Engineer: How does a small helical binder grip a site that mixes greasy tryptophans and leucines with polar side chains and strand backbone that need hydrogen-bond partners? The target is a "sensors of blue-light using FAD" protein from Alcaligenaceae.

Target: MQDPFGDPLPASAANKNYLMLVSVSKDNAKAIQNVLTNLKETVDKNAWPLWVDSKGLGVFIKTDLVAGEIRHAAFQGVAGDFTDIKDALVVEVGPDWYASDDSPMKNWLTAHVGAPSVPPLDSRLKRRKGGPKRA

Starting 84-residue minibinder: MSEEEIIEKGVDAAVKEMKKIFKELYPEVEVTEEEIRKAAREDALPDRLEQMKNNGIPLSSLPIVFRNQAYLVVLIVLEKVAKR

This is the structural model for those sequences.
Amino acid sequence: MQDPFGDPLPASAANKNYLMLVSVSKDNAKAIQNVLTNLKETVDKNAWPLWVDSKGLGVFIKTDLVAGEIRHAAFQGVAGDFTDIKDALVVEVGPDWYASDDSPMKNWLTAHVGAPSVPPLDSRLKRRKGGPKRA
Amino acid sequence: MSEEEIIEKGVDAAVKEMKKIFKELYPEVEVTEEEIRKAAREDALPDRLEQMKNNGIPLSSLPIVFRNQAYLVVLIVLEKVAKR
């Protein structure tokens, strides 16, 4: 976020937390490896892959870049034809998250975002059709 | 549990997952368990521990982490095999 007064400061913008998902239509380990390398080199040296296989990549990122810059950097200079890329998504991770207790996602999110949003004692689900009964 | 025991469980988890990946995706590639374990311990583990520290992830999570990221270590082994 830039200061609108005077010269733009090179001061660090606040870091934001992101989830990036990449999927391919055919197995393409080289493209996936290159995407992760680009992220680590230009976006977040500590980019944290949640899962990686021949069909895709899920990665958490902490950076002062915006989502569009992350996507651009991830695919910059990747060799080969990207017609095999089925989809790519970058979203900012907010404070309202939940993951299973034994999920690797929980480890990263706890460390970088904060505590998960557990169901409250007065859950709104109790007032919705088919919701769980109050204990 | 000592740090050494957690590290060994992590390496074991990575090796187990890597063997599964080789069997399913690269059955034609000849690798030994010794080569797989060496890559996990020597080529991947130091960076993994550093990345966990930098991301605030406790050492006790290493077995889950290393299993979930095992494909990256498989790629390292594949590159080495191609150079043999």
């Amino acid at each position: 976020m830039q200061d609108p007064f005077g010269d733009p400061l090179p001061a660090s913008a606040a870091n934001k937390n992101y989830l990036m998902l990449v999927s391919v239509s055919k197995d393409n380990a080289k493209a996936i490896q290159n995407v992760l390398t680009n992220l680590k080199e230009t976006v977040d040296k500590n980019a944290w892959p949640l899962w990686v296989d021949s069909k895709g990549l899920g990665v958490f990122i902490k950076t002062d870049l915006v989502a569009g810059e992350i996507r651009h950097a991830a695919f910059q200079g990747v060799a080969g034809d990207f017609t095999d890329i089925k989809d790519a998504l970058v979203v900012e991770v907010g404070p309202d998250w939940y993951a299973s207790d034994d999920s690797p996602m929980k480890n990263w999110l706890t460390a970088h975002v904060g505590a998960p949003s557990v169901p409250p004692l007065d859950s709104r689900l109790k007032r919705r059709k088919g919701g769980p009964k109050r204990a | 549990m000592s740090e050494e025991e957690i590290i060994e469980k992590g390496v074991d988890a990575a090796v187990k997952e890597m063997k599964k990946i080789f069997k399913e995706l690269y059955p034609e590639v000849e690798v030994t368990e010794e080569e797989i374990r060496k890559a996990a311990r020597e080529d991947a583990l130091p960076d993994r521990l550093e990345q966990m520290k930098n991301n605030g992830i406790p050492l006790s999570s290493l077995p889950i982490v290393f299993r979930n990221q095992a494909y990256l270590v498989v790629l390292i082994v594949l590159e080495k095999v191609a150079k043999r």

Analyst: All structures and outcomes here are computed, not measured, with each effect drawn from comparing predicted interfaces.

Engineer: Suppose the binder takes M52V in helix 2. Is that an upgrade?

Analyst: Yes, a predicted upgrade, and it becomes the current lead. Methionine rests against target W48, while valine makes no lasting contact. Binder Q51 gains a hydrogen bond to W48, and binder I57 and S61 trade target N107 for P104, so the smaller residue may let its neighbours resettle.

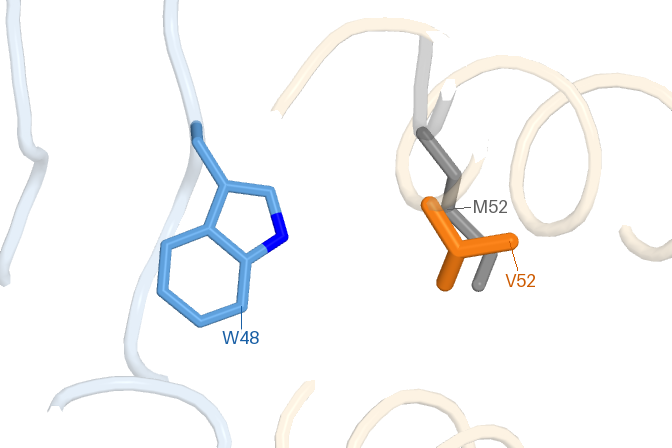
M52V beside target W48, with the old side chain gray, the new orange and the target blue. These views use one predicted model apiece and draw its polar contacts as dashes; the discussion ignores those that don't recur across predictions.

Engineer: Would a Y71L mutant, in helix 3, beat the current lead?

Analyst: Probably not; they're predicted to be even, so tyrosine stays. Both side chains cover target V52, D53 and S54, and leucine exchanges I32 for A29.

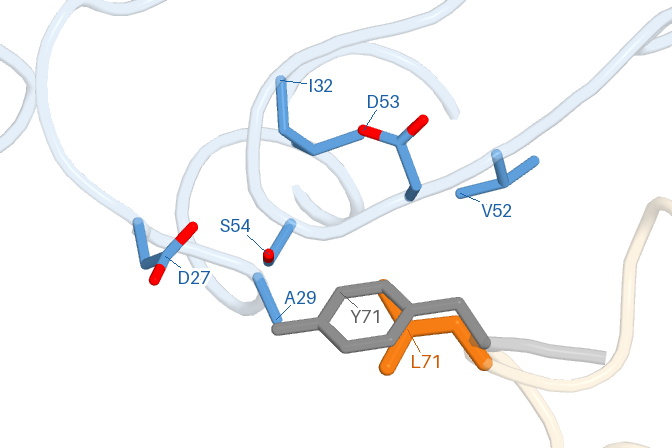
Y71L with target A29, I32, V52, D53 and S54.

Engineer: Describe the change in predicted affinity from L25I, in helix 1.

Analyst: It holds steady, and leucine stays. Leucine only grazes target S54, and isoleucine just brushes D27 and S54.

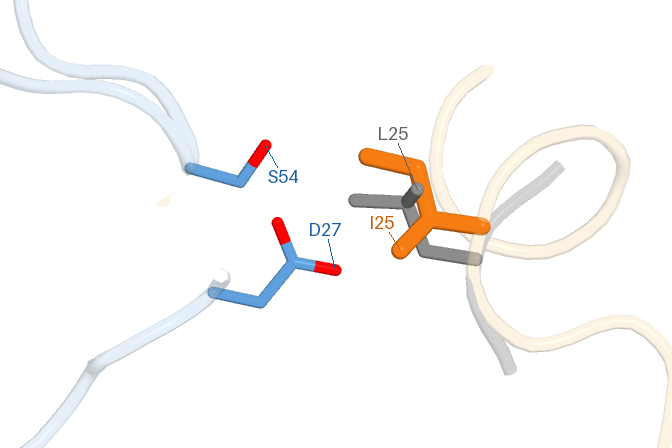
L25I near target D27 and S54.

Engineer: True or false: with V65F and Q69R in helix 3, binding at least matches the current lead's.

Analyst: False; predicted binding is far worse. Binder V65 touches target P104, and binder Q69 hydrogen-bonds to the target's P49 backbone. The mutant has no reliable placement. Crowding is plausible, but neither mutation can be singled out.

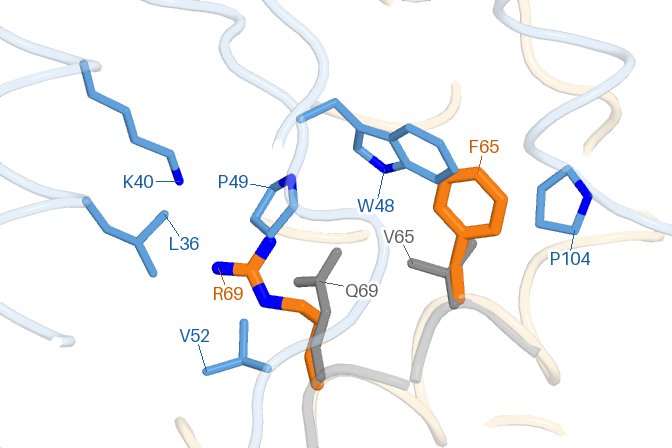
V65F and Q69R laid onto the earlier pose, near target W48, P49 and P104.

Engineer: Suppose N54Q goes into helix 2. Is that an upgrade?

Analyst: No, a predicted downgrade. Glutamine still touches target N46 but loses asparagine's hydrogen bond to it. The extra methylene probably carries the amide out of position.

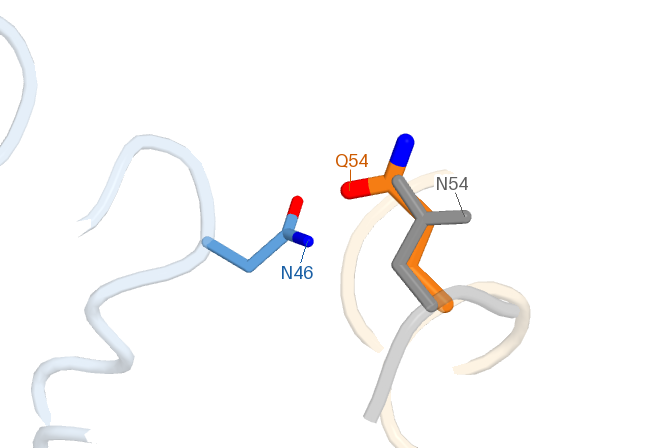
N54Q beside target N46.

Engineer: Would I57F, in the loop after helix 2, beat the current lead?

Analyst: Probably not; it's predicted to fall far short. Isoleucine nestles against target W48 and P104, whereas the mutant finds no convincing pose. The rigid ring may not fit there.

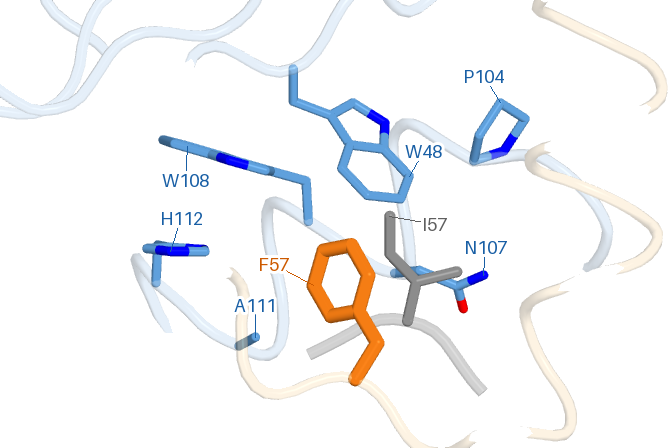
I57F among target W48, P104, N107 and W108.

Engineer: What does L25F do to predicted affinity?

Analyst: It falls sharply. Phenylalanine presses on target S54, which leucine only skims, and binder I57 loses target P104. Those small changes don't explain so large a drop.

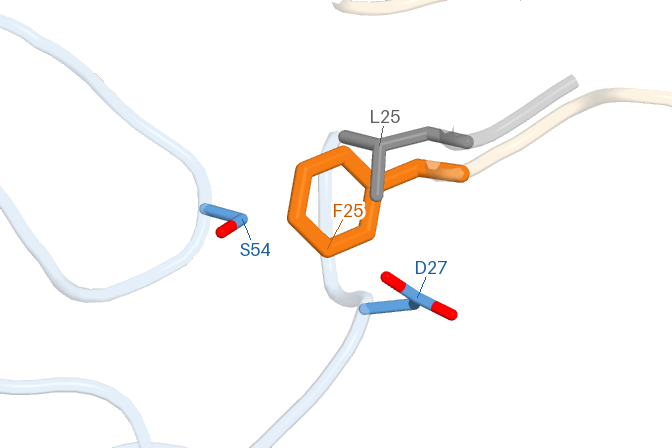
L25F near target D27 and S54.

Engineer: True or false: with R48M in helix 2, binding at least matches the current lead's.

Analyst: True; it's predicted to bind better, and becomes the current lead. Neither side chain touches the target steadily, so contacts don't explain the gain. Binder I57 loses target P104 here too, suggesting that contact is dispensable.

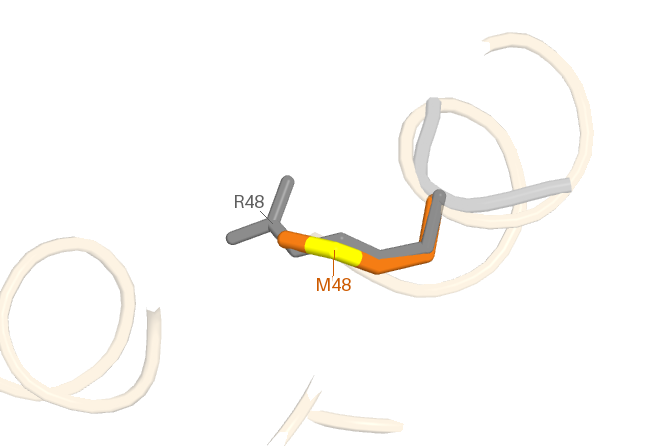
R48M, with no target residue close enough to draw.

Engineer: Suppose helix 3 takes S61T and L72N. Is that an upgrade?

Analyst: No, a large predicted downgrade, with no dependable pose. Binder S61 meets target P104, and binder L72 lies against target L36 and V52. An amide probably suits that greasy patch poorly, though threonine may share the blame.

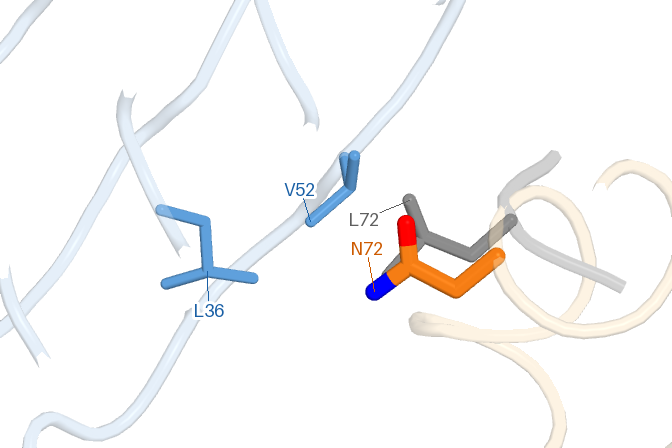
L72N beside target L36 and V52.

Engineer: Assuming an N68Q mutant is built, also in helix 3, would it beat the current lead?

Analyst: Probably not; modelled binding is far weaker. Binder N68 hydrogen-bonds to the target's L50 backbone, touches W51 and pairs backbone to backbone with target V52. The mutant can't be placed confidently, suggesting that this strand demands a precise reach.

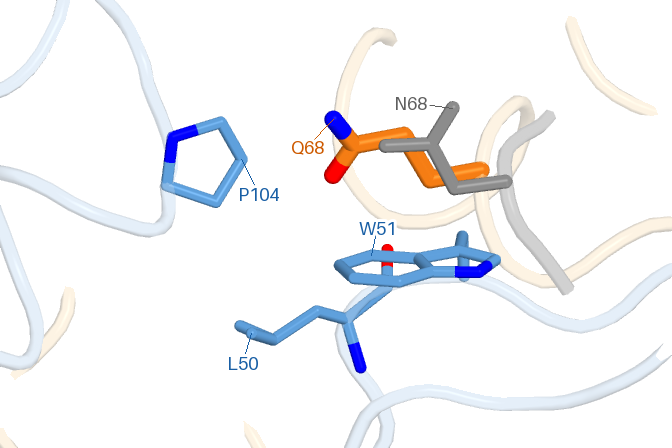
N68Q with target L50, W51 and P104.

Engineer: How does predicted affinity respond to Y71W?

Analyst: It holds steady, so tyrosine remains. Tryptophan keeps target V52, D53 and S54 and adds A29 and I32, while binder N68 loses target W51. Covering more surface here brings no evident benefit.

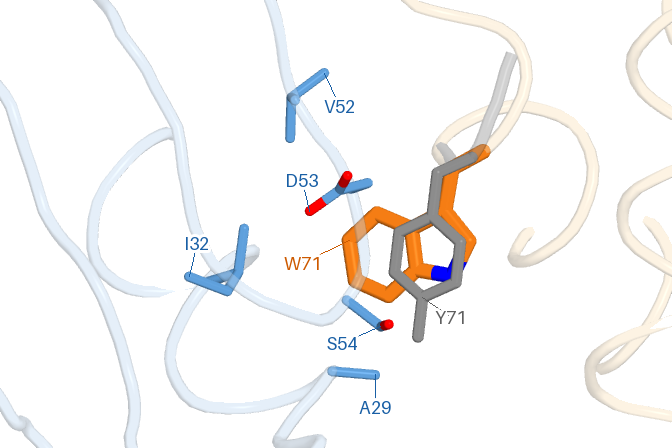
Y71W with target A29, I32, V52, D53 and S54.

Engineer: True or false: with I57L and L72Q, binding at least matches the current lead's.

Analyst: False; predicted binding is much poorer. Binder L57 keeps target W48 and adds N107 and W108. Binder Q72 leaves target L36 and V52 to hydrogen-bond with Q33 and T37. The pose shifts, and binder Q51 loses target W48. The new polar bonds apparently can't replace the lost packing, though neither mutation is isolated.

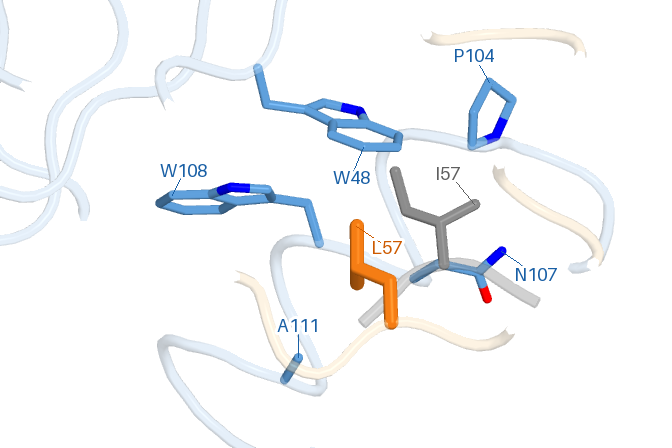
I57L among target W48, P104, N107 and W108.

Engineer: Suppose the loop mutation G56F comes with Y71L. Is that an upgrade?

Analyst: Yes, a predicted upgrade, and both enter the current lead. Glycine hardly reaches target N107 and A111, whereas phenylalanine lies against A111 and H112. Leucine adds target A29 to tyrosine's contacts. Since Y71L alone is neutral in an earlier lead, the new ring is the likelier contributor, but the gain belongs to the pair.

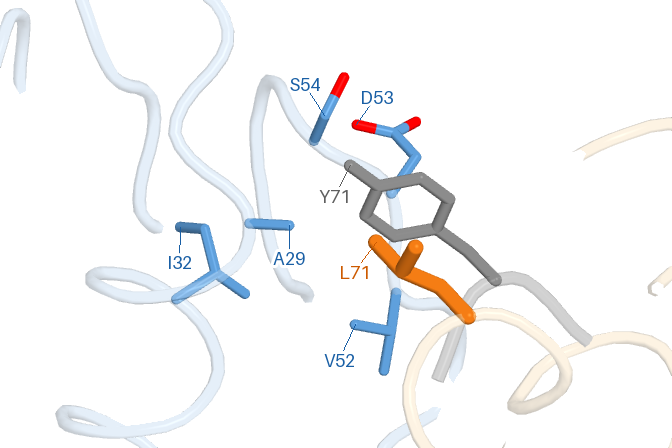
Y71L beside target A29, I32, V52, D53 and S54.

Engineer: Would I36L, in helix 2, beat the current lead?

Analyst: Probably not; a tie is predicted, and isoleucine stays. Neither residue has a stable contact with the target.

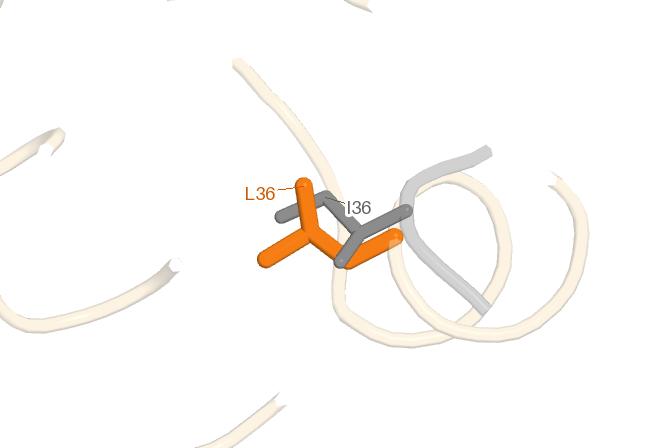
I36L, with no target residue close enough to draw.

Engineer: Describe predicted affinity with F56G plus K80E, in helix 3.

Analyst: It falls. Glycine gives up the ring's packing against target A111 and H112, while binder position 80 makes no steady contact either way. That fits a useful role for phenylalanine, although the charge reversal could also matter.

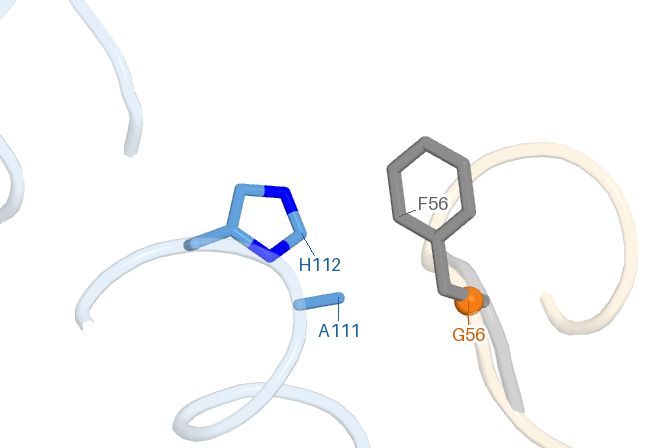
F56G beside target A111 and H112.

Engineer: True or false: with I36L and V52M, binding at least matches the current lead's.

Analyst: True; it's predicted to bind about as well, and the lead stands. Binder L36 stays uninvolved. Methionine regains target W48, which binder V65 also meets, while binder Q51 loses its hydrogen bond there. These exchanges may cancel, so valine's earlier advantage may depend on context.

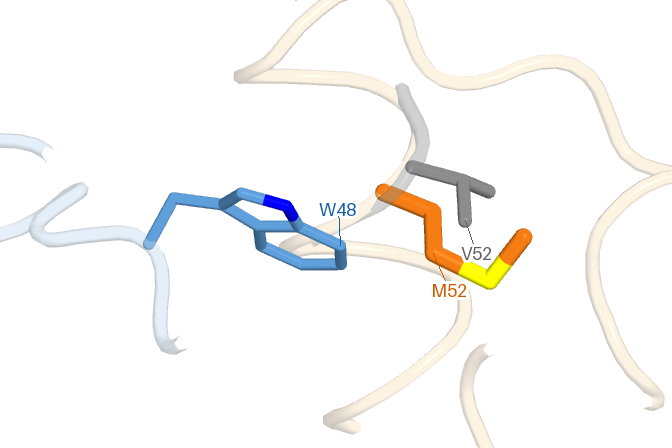
V52M beside target W48.

Engineer: Suppose N55F goes into helix 2. Is that an upgrade?

Analyst: No, a steep predicted downgrade, without a trustworthy pose. Asparagine sits against target W48 and W108 and hydrogen-bonds to W108 and the N46 backbone. A phenyl ring can make neither bond and is probably too bulky.

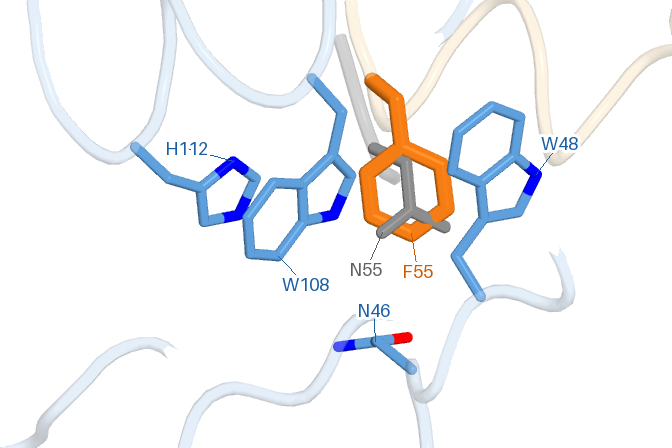
N55F among target N46, W48, W108 and H112.

Engineer: Would an I57M mutant beat the current lead?

Analyst: Probably not; it's expected to bind far less well. Methionine keeps target W48 and adds P104 and N107, but binder N54 and N55 both lose their hydrogen bonds to target N46. The longer side chain may nudge them out of alignment.

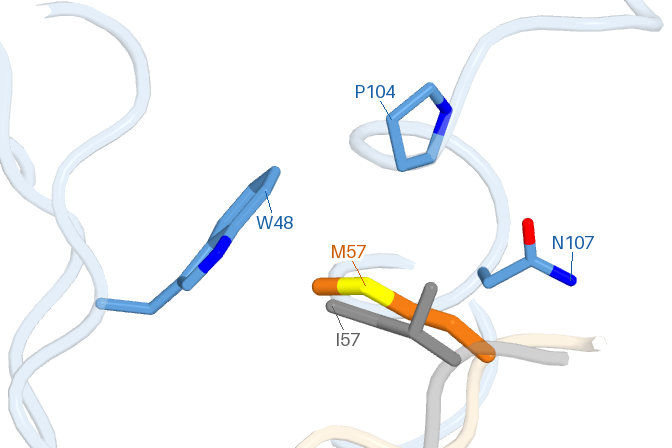
I57M with target W48, P104 and N107.

Engineer: Which design comes out best overall?

Analyst: The one carrying R48M, M52V, G56F and Y71L. Its interface is confidently modelled, and its predicted binding is far better than the starting design's.

Final sequence: MSEEEIIEKGVDAAVKEMKKIFKELYPEVEVTEEEIRKAAREDALPDMLEQVKNNFIPLSSLPIVFRNQALLVVLIVLEKVAKR

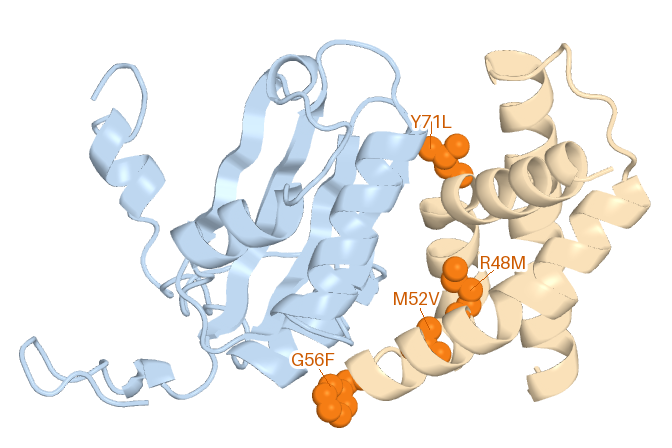
The final complex, with the target pale blue, the binder pale orange and side chains that differ from the start as orange spheres.

Engineer: What does this target want from a binder?

Analyst: The predictions favor well-placed amides flanked by nonpolar packing. Asparagines at binder 54, 55 and 68 reach target N46, W108 and the L50 backbone. Glutamines at binder 51 and 69 bond to target W48 and the P49 backbone.

Around those, they favor isoleucine at binder 57 against target W48, probably leucine at binder 72 against target L36 and V52, and probably phenylalanine at binder 56 over target A111 and H112. Compact binder S61, I64 and V65 cover target P104. Binder 71 accepts leucine, tyrosine or tryptophan, while binder M48 and, less consistently, V52 seem to help indirectly.

They disfavor lengthening binder N54 or N68, phenylalanine at binder 25, 55 or 57, and methionine at 57. From paired mutations only, they also argue against polar residues at 72 and added bulk at 65 and 69.